Editing an antibody Fv against the exodeoxyribonuclease VII small subunit

The target, from Oscillospiraceae and possibly just one domain of the protein: MRYNMSSELTIEELTAKLKSQLAKLEDNSIPLNEAMEVYREAAITLEQCYDSLDKAKGHLSDINEEIDKLRMKRDEL

The starting Fv: VH: EVQLVESGGGLVQPGGSLRLSCAASGFNVSNRSMSWVRQAPGKGLEWVATINLIPGKTYYLDSVKGRFTISRDSSKNTLYLQMNSLRAEDTAVYYCAPGNNSAFGYWGQGTLVTVSS VL: DIQMTQSPSSLSASVGDRVTITCKASQNIKKYLAWYQQKPGKAPKTLIYLASNLQTGVPSRFSGSGSGTDFTLTISSLQPEDFATYFCLQAYNYPWTFGQGTKVEIK

Modelled complex:
């Protein structure tokens, strides 16, 4: 049994979820009330995708800042 | 890391105007639904307004419709709340938060608006 | 408008107690409920989103359950830092509405 400690999906899982939701919306036979619910969930999933991407950009910025500090320290030696 | 800094609060007389700002870092305000939530001193939380990412609409608490306008400026990564025709019952700490139908994930520290004669 | 009723309005508990707070919605809100913690003079902190999902960084002693109209926040073993006011929020339909809050105090 796989043990999942996290309440957050990965960007890969979120992207797959969003693709599945969009495929459901492209199905013209889906009832309106079901389509509206899928649309609501897709909007949430999309914003979660952006949140995951923004967190990744923040991590890169933090790493670059530390690299700059190491470069400055080396230059002092 | 995500940071939200609200500003623009202050003391204003009834009928006056204020513009609140919420400067964001660590994410793009134009890629989120963004909301204002207020809390009167010693009271509970009250949702005020949302600007959705999808479908890109604005929504308001009935008591503020026509008086308050939520907007954003992506070049400054800032959310705004223009508050006109202020009333005593608008007195509150105003928080900004990203979020949609699931939750507000992060909250700023708030800015106090006091509407008093 | 959807009304959210929290129970109880306040409670006293000791460290280590199991605490249960409920929210009841006046209409079916499916899973679109969140739980927040607020300490005096501080901004709210997100605990649970979509009824049962634990927000990143929130201790596993917090859990949420329910769907439809009846929702529960549970703290399995209360810690000193958990004495606070807790709010639920429905974000199913506009206007979004909070419960009136539940104050958890030290016994």
């Amino acid at each position: 049994m796989r043990y999942n400690m996290s309440s957050e999906l990965t960007i890969e899982e979120l992207t797959a979820k969003l693709k599945s939701q969009l495929a459901k919306l492209e199905d013209n036979s889906i009832p309106l009330n079901e389509a509206m619910e899928v649309y609501r969930e897709a909007a949430i999933t999309l914003e979660q995708c952006y949140d995951s991407l923004d967190k990744a950009k923040g991590h890169l910025s933090d790493i670059n800042e530390e690299i700059d500090k190491l470069r400055m320290k080396r230059d002092e030696l | 890391e995500v940071q939200l800094v609200e500003s623009g609060g202050g003391l204003v007389q009834p009928g006056g105007s204020l513009r609140l700002s919420c400067a964001a870092s660590g994410f793009n305000v134009s890629n989120r639904s963004m909301s204002w939530v207020r809390q009167a001193p010693g009271k509970g939380l009250e949702w005020v307004a949302t600007i959705n990412l999808i479908p890109g609409k604005t929504y308001y608490l009935d008591s503020v419709k026509g008086r308050f306008t939520i907007s954003r400026d992506s070049s400054k990564n800032t959310l705004y709340l223009q508050m006109n025709s202020l009333r005593a019952e608008d007195t509150a700490v105003y928080y900004c938060a990203p979020g949609n139908n699931s939750a507000f994930g992060y909250w700023g520290q708030g800015t106090l608006v006091t509407v008093s004669s | 408008d959807i009304q959210m009723t929290q129970s109880p309005s306040s409670l006293s508990a000791s460290v280590g107690d199991r605490v249960t707070i409920t929210c009841k919605a006046s209409q079916n809100i499916k899973k679109y409920l969140a739980w927040y913690q607020q300490k005096p003079g501080k901004a709210p902190k997100t605990l649970i989103y979509l009824a049962s999902n634990l927000q990143t960084g929130v201790p596993s002693r917090f859990s949420g359950s329910g769907s439809g109209t009846d929702f529960t926040l549970t703290i399995s073993s209360l810690q000193p830092e958990d004495f606070a006011t807790y709010f639920c929020l429905q974000a199913y339909n506009y206007p979004w509405t909070f419960g009136q809050g539940t104050k958890v105090e030290i016994k």

The starting site is a helical stretch of the target, where acidic Glu37, Glu41, Glu47, Asp51 and Asp54 lie among Tyr39, Arg40, Ile44, Leu46 and Tyr50. Numbering is sequential along each chain. Antibody residues carry VH or VL, and unlabelled residues are the target's. Every structure, gain, loss and tie here is a computational estimate, not a measurement.

The first mutant changes VH phenylalanine 27 to methionine, VH asparagine 100 to isoleucine and VL asparagine 93 to glutamate. VH Phe27 grazes Asp54, VL Asn93 grazes Arg40, and VH Asn100, in CDR-H3, lies against Ile44 and hydrogen-bonds to Glu47. The modelled interface deteriorates, and the start remains the running best. No reliable pose emerges. Isoleucine cannot make a side-chain hydrogen bond, which may contribute.

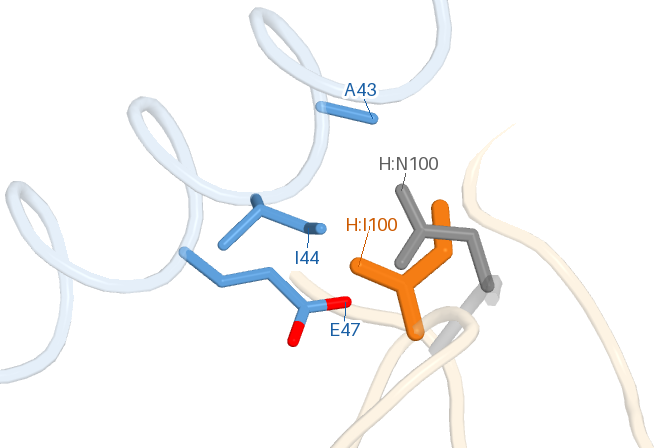
VH asparagine 100 to isoleucine near Ala43, Ile44 and Glu47, with the old side chain gray, the new one orange and target residues blue. Only one of the repeated predictions is pictured each time, with dashes for its possible hydrogen bonds; a bond that most other predictions lack is treated as absent in the text.

Next come VH arginine 32 to glutamine, VH serine 102 to glycine and VL tyrosine 92 to glutamine. VH Arg32, in CDR-H1, touches Tyr50 and forms salt bridges with Asp51 and Asp54. VH Ser102 touches Ile44, and VL Tyr92, in CDR-L3, rests against Arg40 and hydrogen-bonds to it through the backbone. This is a much poorer predicted binder, with an uncertain placement. Losing a positive charge beside the aspartates is one plausible cause.

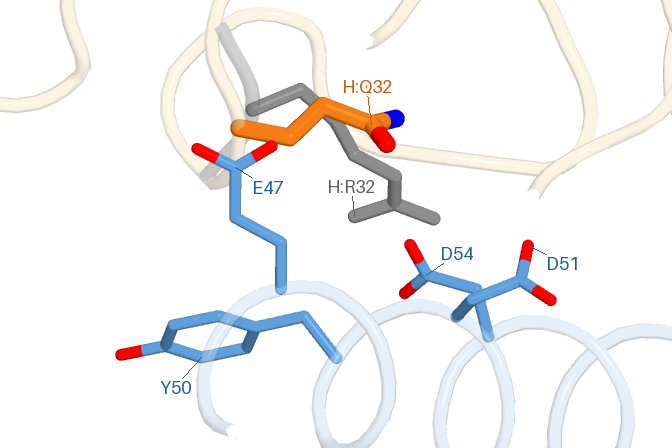
VH arginine 32 to glutamine, overlaid on the earlier pose, with Glu47, Tyr50, Asp51 and Asp54.

Another mutant combines VH arginine 32 to phenylalanine, VL lysine 31 to arginine and VL tyrosine 92 to threonine. It revisits the contacts with the aspartates and Arg40, plus VL Lys31's salt bridge to Glu41. It is expected to be a far weaker binder and cannot be placed reliably. VH Arg32 and VL Tyr92 again go together, so their roles cannot be separated.

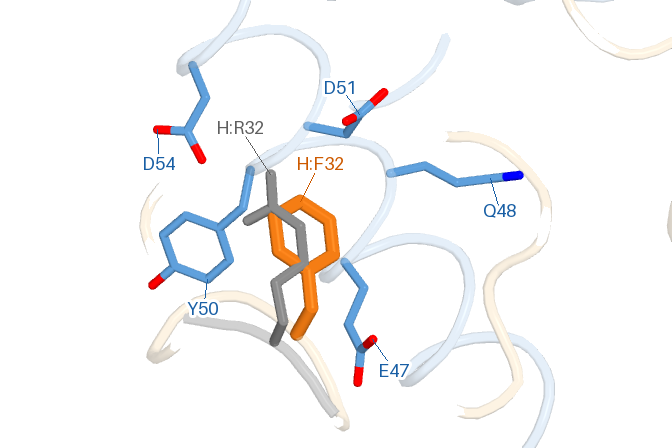
VH arginine 32 to phenylalanine, overlaid on the earlier pose, with Glu47, Tyr50, Asp51 and Asp54.

Now take VH isoleucine 54 to glutamate, VL lysine 30 to tyrosine and VL tyrosine 92 to tryptophan. VH Ile54, in CDR-H2, sits against Tyr39 and Leu46, VL Lys30 pairs with Glu37, and VL Tyr92 covers Arg40. The result is a poorer predicted binder without a trustworthy pose. A carboxylate probably suits the hydrophobic patch badly, though either VL edit could contribute.

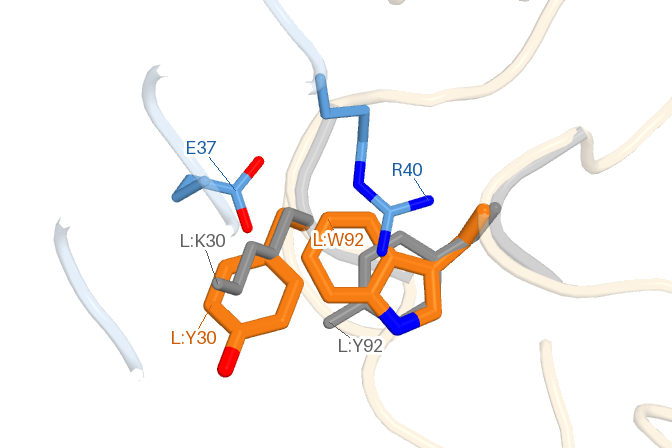
VL tyrosine 92 to tryptophan and VL lysine 30 to tyrosine, overlaid on the earlier pose, with Glu37 and Arg40.

The next edits are VH asparagine 31 to threonine, VH isoleucine 54 to leucine and VH glycine 105 to lysine. VH Asn31 touches Tyr50, VH Ile54 meets Tyr39 and Leu46, and VH Gly105 has no consistent contact. The modelled interface improves, making this the running best. VH Thr31 and VH Leu54 keep the same partners, while VH Lys105 forms a salt bridge with Asp51. Adding positive charge while preserving the hydrophobic contact may help, but the credit belongs to the set.

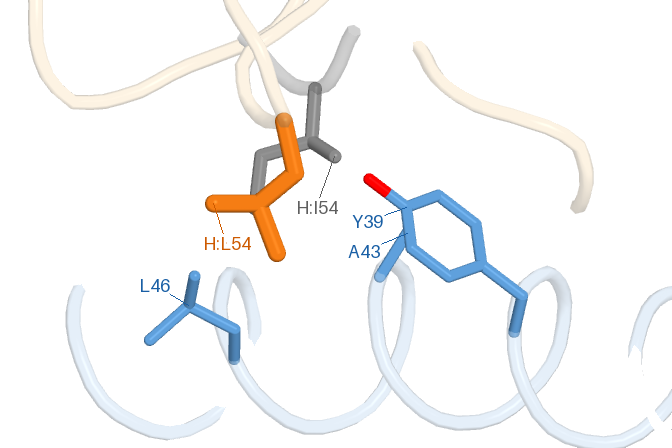
VH isoleucine 54 to leucine, with Tyr39, Ala43 and Leu46.

Onto that go VH proline 55 to leucine, VH asparagine 101 to proline and VL lysine 30 to asparagine. VH Pro55 only brushes Tyr39, VH Asn101 touches Arg40 and Ile44, and VL Lys30 has its salt bridge to Glu37. The mutant is expected to be a stronger binder and becomes the running best. VH Leu55 settles against Tyr39, VH Pro101 adds Ala43 to the old contacts, and VL Asn30 hydrogen-bonds to Glu37. Fuller nonpolar contact is a likely reason, perhaps with a stiffer CDR-H3.

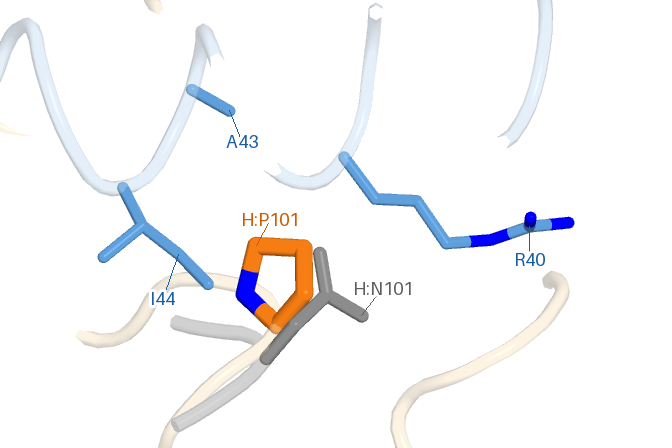
VH asparagine 101 to proline, with Arg40, Ala43 and Ile44.

VH threonine 31 to isoleucine is tested alone, at the contact with Tyr50. The modelled interface deteriorates sharply. Isoleucine still touches Tyr50, but VH Ser33 loses its side-chain hydrogen bond to Glu47, while VH Arg32 gains a salt bridge there. The bulkier residue seems to shift CDR-H1 unfavorably.

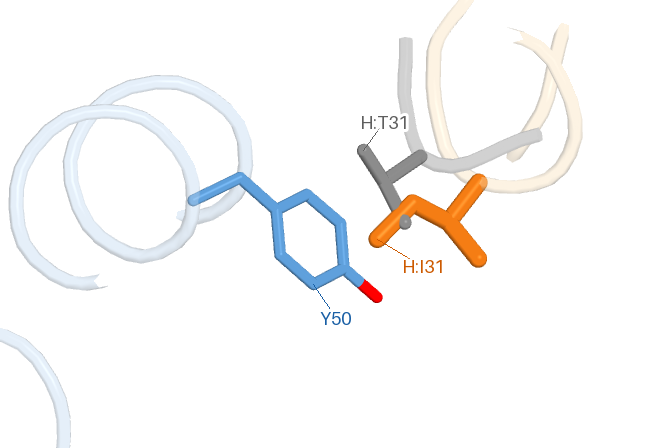
VH threonine 31 to isoleucine, with Tyr50.

Then come VH threonine 31 to arginine, VH arginine 32 to glycine and VH serine 102 to aspartate. The old residues contact Tyr50, the acidic cluster around it, and Ile44, respectively. This is a far poorer predicted binder, and its pose is unresolved. An arginine one position earlier apparently cannot rescue a combination that removes VH Arg32 and puts an acid beside Ile44.

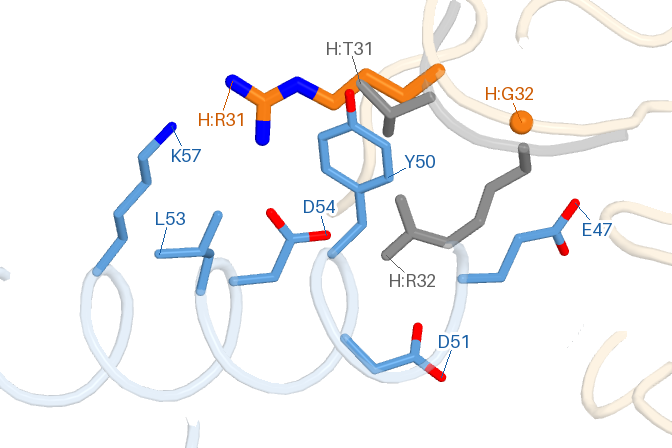
VH arginine 32 to glycine and VH threonine 31 to arginine, overlaid on the earlier pose, with Glu47, Tyr50, Asp51 and Asp54.

VH threonine 31 to asparagine restores the starting residue beside Tyr50. The mutant is expected to be a weaker binder. The Tyr50 contact survives, but VH Asn100 no longer lies as snugly against Glu47. This isolates a benefit of threonine in this background, perhaps because its compact, polar shape positions the loop well.

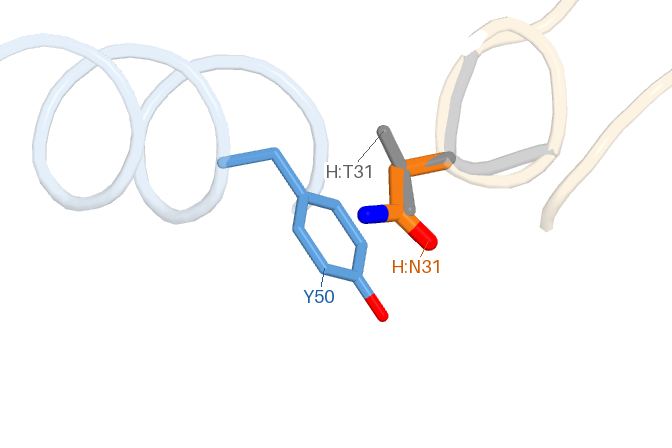
VH threonine 31 to asparagine, with Tyr50.

The following mutant has VH threonine 31 to leucine, VL tyrosine 32 to glutamate and VL asparagine 93 to tyrosine. VH Thr31 meets Tyr50. VL Tyr32, in CDR-L1, lies against Glu37 and Arg40 and hydrogen-bonds to Glu37 and Glu41, while VL Asn93 now hydrogen-bonds to Arg40. The modelled interface deteriorates greatly, leaving no dependable pose. Repulsion between the new glutamate and the target's glutamates is one likely factor.

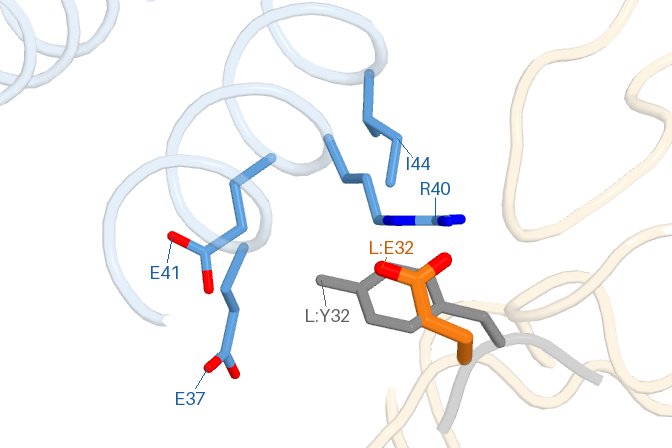
VL tyrosine 32 to glutamate, with Glu37, Arg40, Glu41 and Ile44.

VH serine 33 to alanine removes a hydroxyl from a residue that hydrogen-bonds to Glu47 through both side chain and backbone. It gives a much poorer predicted binder. The backbone bond remains, but the side-chain bond goes, as does VH Asn100's hydrogen bond to Glu47. VH Leu54 loses Ala42 and VH Pro101 loses Arg40, although VL Tyr92 gains Glu37. The hydroxyl appears to organize a wider network.

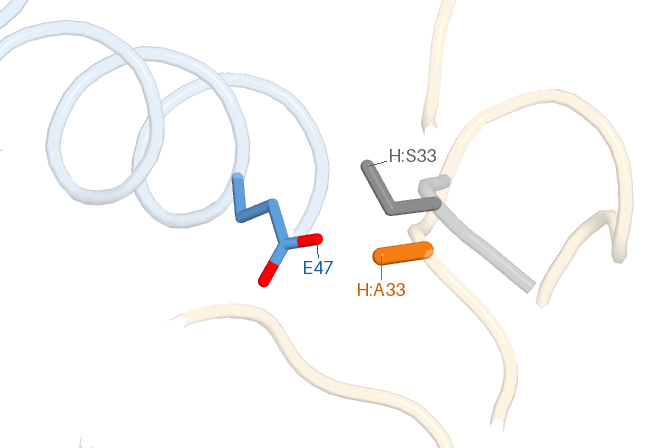
VH serine 33 to alanine, with Glu47.

VH glycine 26 to valine alters a CDR-H1 residue that only skims Asp54. The mutant is expected to be a much weaker binder. Valine skims Asp54 too, yet contacts vanish between VH Arg32 and Glu47, VH Leu54 and Leu46, and VH Pro101 and Arg40. Perhaps the loop needs a backbone shape that glycine adopts more easily.

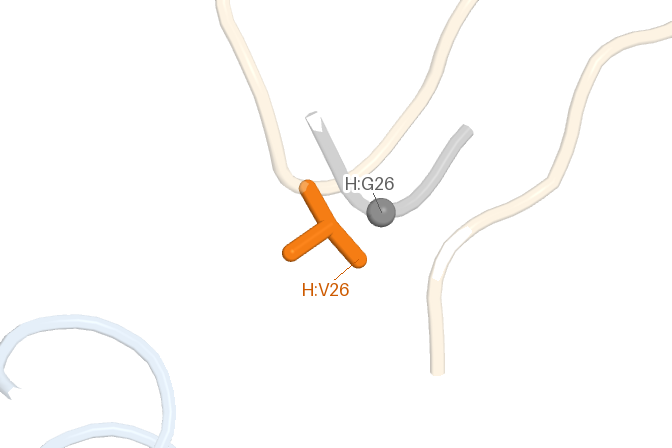
VH glycine 26 to valine, with no target residue close enough to draw.

Next are VH asparagine 100 to leucine, VL asparagine 30 to lysine and VL leucine 50 to isoleucine. VH Asn100 and VL Leu50 both touch Ile44, and the asparagines hydrogen-bond to Glu47 and Glu37, respectively. The modelled interface deteriorates heavily. VL Lys30 regains its salt bridge and VL Ile50 keeps Ile44, but VH Leu100 retains only a backbone hydrogen bond to Glu47. VH Arg32 also slips off Glu47, and VH Pro101 off Arg40. As with isoleucine earlier, losing the amide at VH 100 is a suspect, though never tested alone.

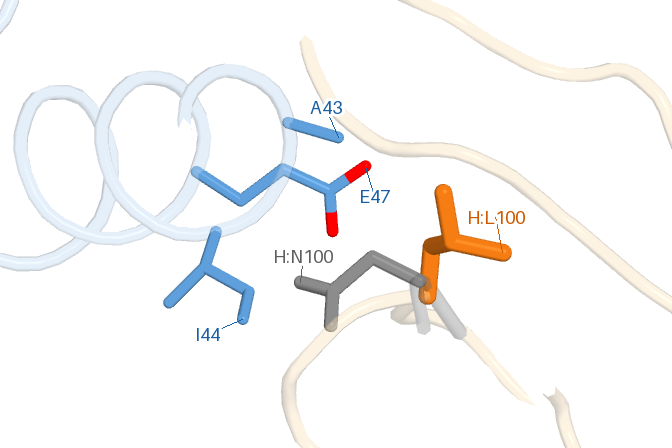
VH asparagine 100 to leucine, with Ala43, Ile44 and Glu47.

Another combination is VH threonine 31 to valine, VL tyrosine 32 to arginine and VL tyrosine 92 to glutamine. The threonine touches Tyr50, and both tyrosines lie against Arg40, with VL Tyr32 also bonding to Glu37 and Glu41. A far poorer predicted binder results, with no clear docking position. Stripping the aromatic rings from around Arg40 may cost more than a positive charge near the glutamates can repay.

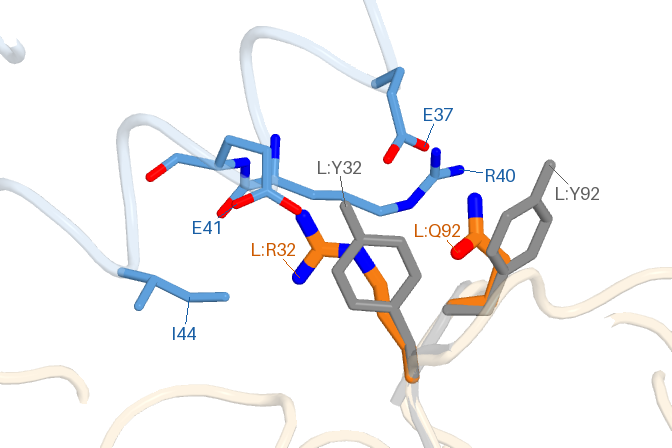
VL tyrosine 32 to arginine and VL tyrosine 92 to glutamine, overlaid on the earlier pose, with Glu37, Arg40, Glu41 and Ile44.

VH alanine 103 to glycine trims a CDR-H3 residue with no lasting target contact. This is a better predicted binder and takes over as the running best. Glycine makes no steady contact either, so the contacts do not explain the gain. The loop may simply sit more comfortably.

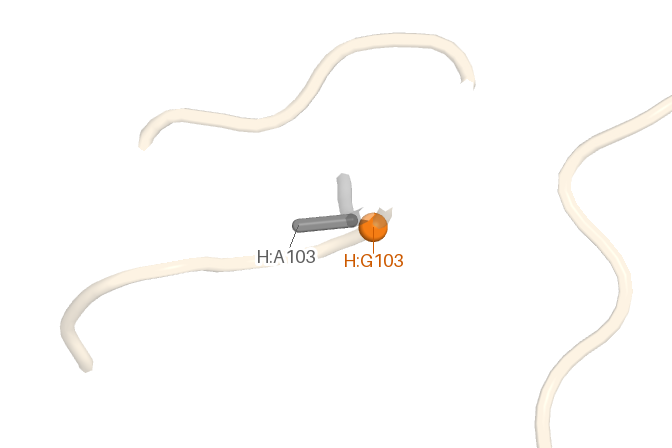
VH alanine 103 to glycine, with no target residue close enough to draw.

VL lysine 31 to phenylalanine replaces the salt-bridge partner of Glu41. The modelled interface is about as good as before, so the lysine stays. VL Phe31 and VL Leu50 now touch Tyr3, while the salt bridge and VL Tyr32's hydrogen bond to Glu41 are lost. New packing seems to roughly offset the polar losses.

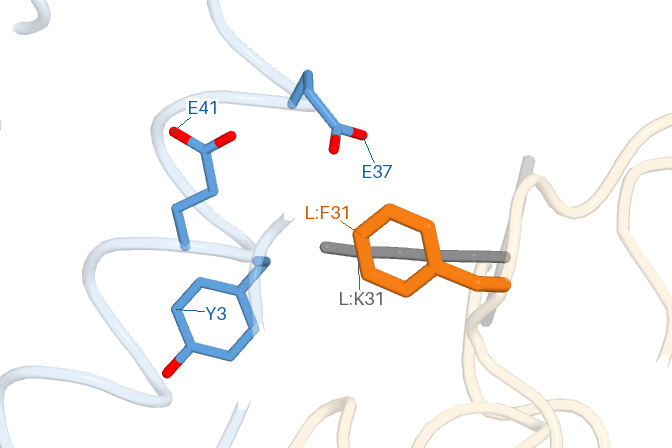
VL lysine 31 to phenylalanine, with Tyr3, Glu37 and Glu41.

The overall best is therefore the VH Gly103 mutant, which also carries VH Thr31, VH Leu54, VH Leu55, VH Pro101, VH Lys105 and VL Asn30. It is a far better predicted binder than the start, with a confidently modelled interface.

Its sequence: VH: EVQLVESGGGLVQPGGSLRLSCAASGFNVSTRSMSWVRQAPGKGLEWVATINLLLGKTYYLDSVKGRFTISRDSSKNTLYLQMNSLRAEDTAVYYCAPGNPSGFKYWGQGTLVTVSS VL: DIQMTQSPSSLSASVGDRVTITCKASQNINKYLAWYQQKPGKAPKTLIYLASNLQTGVPSRFSGSGSGTDFTLTISSLQPEDFATYFCLQAYNYPWTFGQGTKVEIK

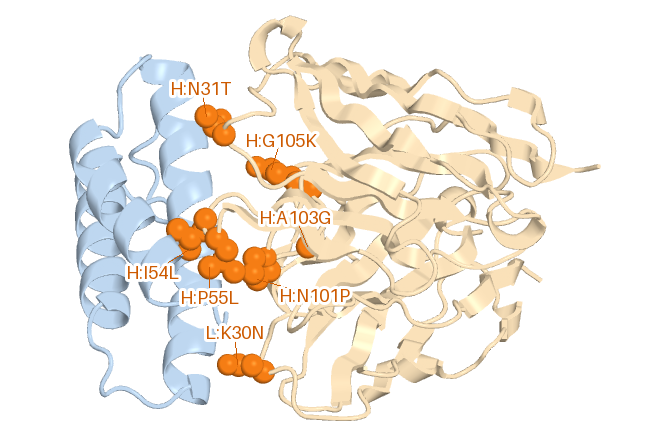
The final complex, with the target pale blue, the Fv pale orange and side chains that differ from the start as orange spheres.

In this model CDR-H2 also reaches later parts of the target. VH Leu54 touches Ile67 and Leu70, VH Leu55 touches Leu70 and Leu77, VH Leu53 and VH Leu54 make backbone hydrogen bonds to Arg71, and VH Lys57 pairs with Asp75. The VH Lys105 salt bridge is no longer evident.

For this target, the predictions favor small hydrogen-bonding side chains at Glu47, most clearly VH Ser33 and probably VH Asn100. They favor threonine at VH 31 beside Tyr50, and glycine at VH 26 and VH 103. On evidence from combined edits, they also favor VH Arg32 facing Asp51 and Asp54, leucines at VH 53 to 55 over the surface around Tyr39 and Leu46, VH Pro101 against Ala43 and Ile44, and tyrosines at VL 32 and VL 92 around Arg40. VL Asn30 can serve Glu37 without a charge, and VL 31 accepts lysine or phenylalanine. The models argue against extra bulk at VH 26 or VH 31, against removing the hydrogen bonds to Glu47 and, less directly, against adding acids to face this already acidic site.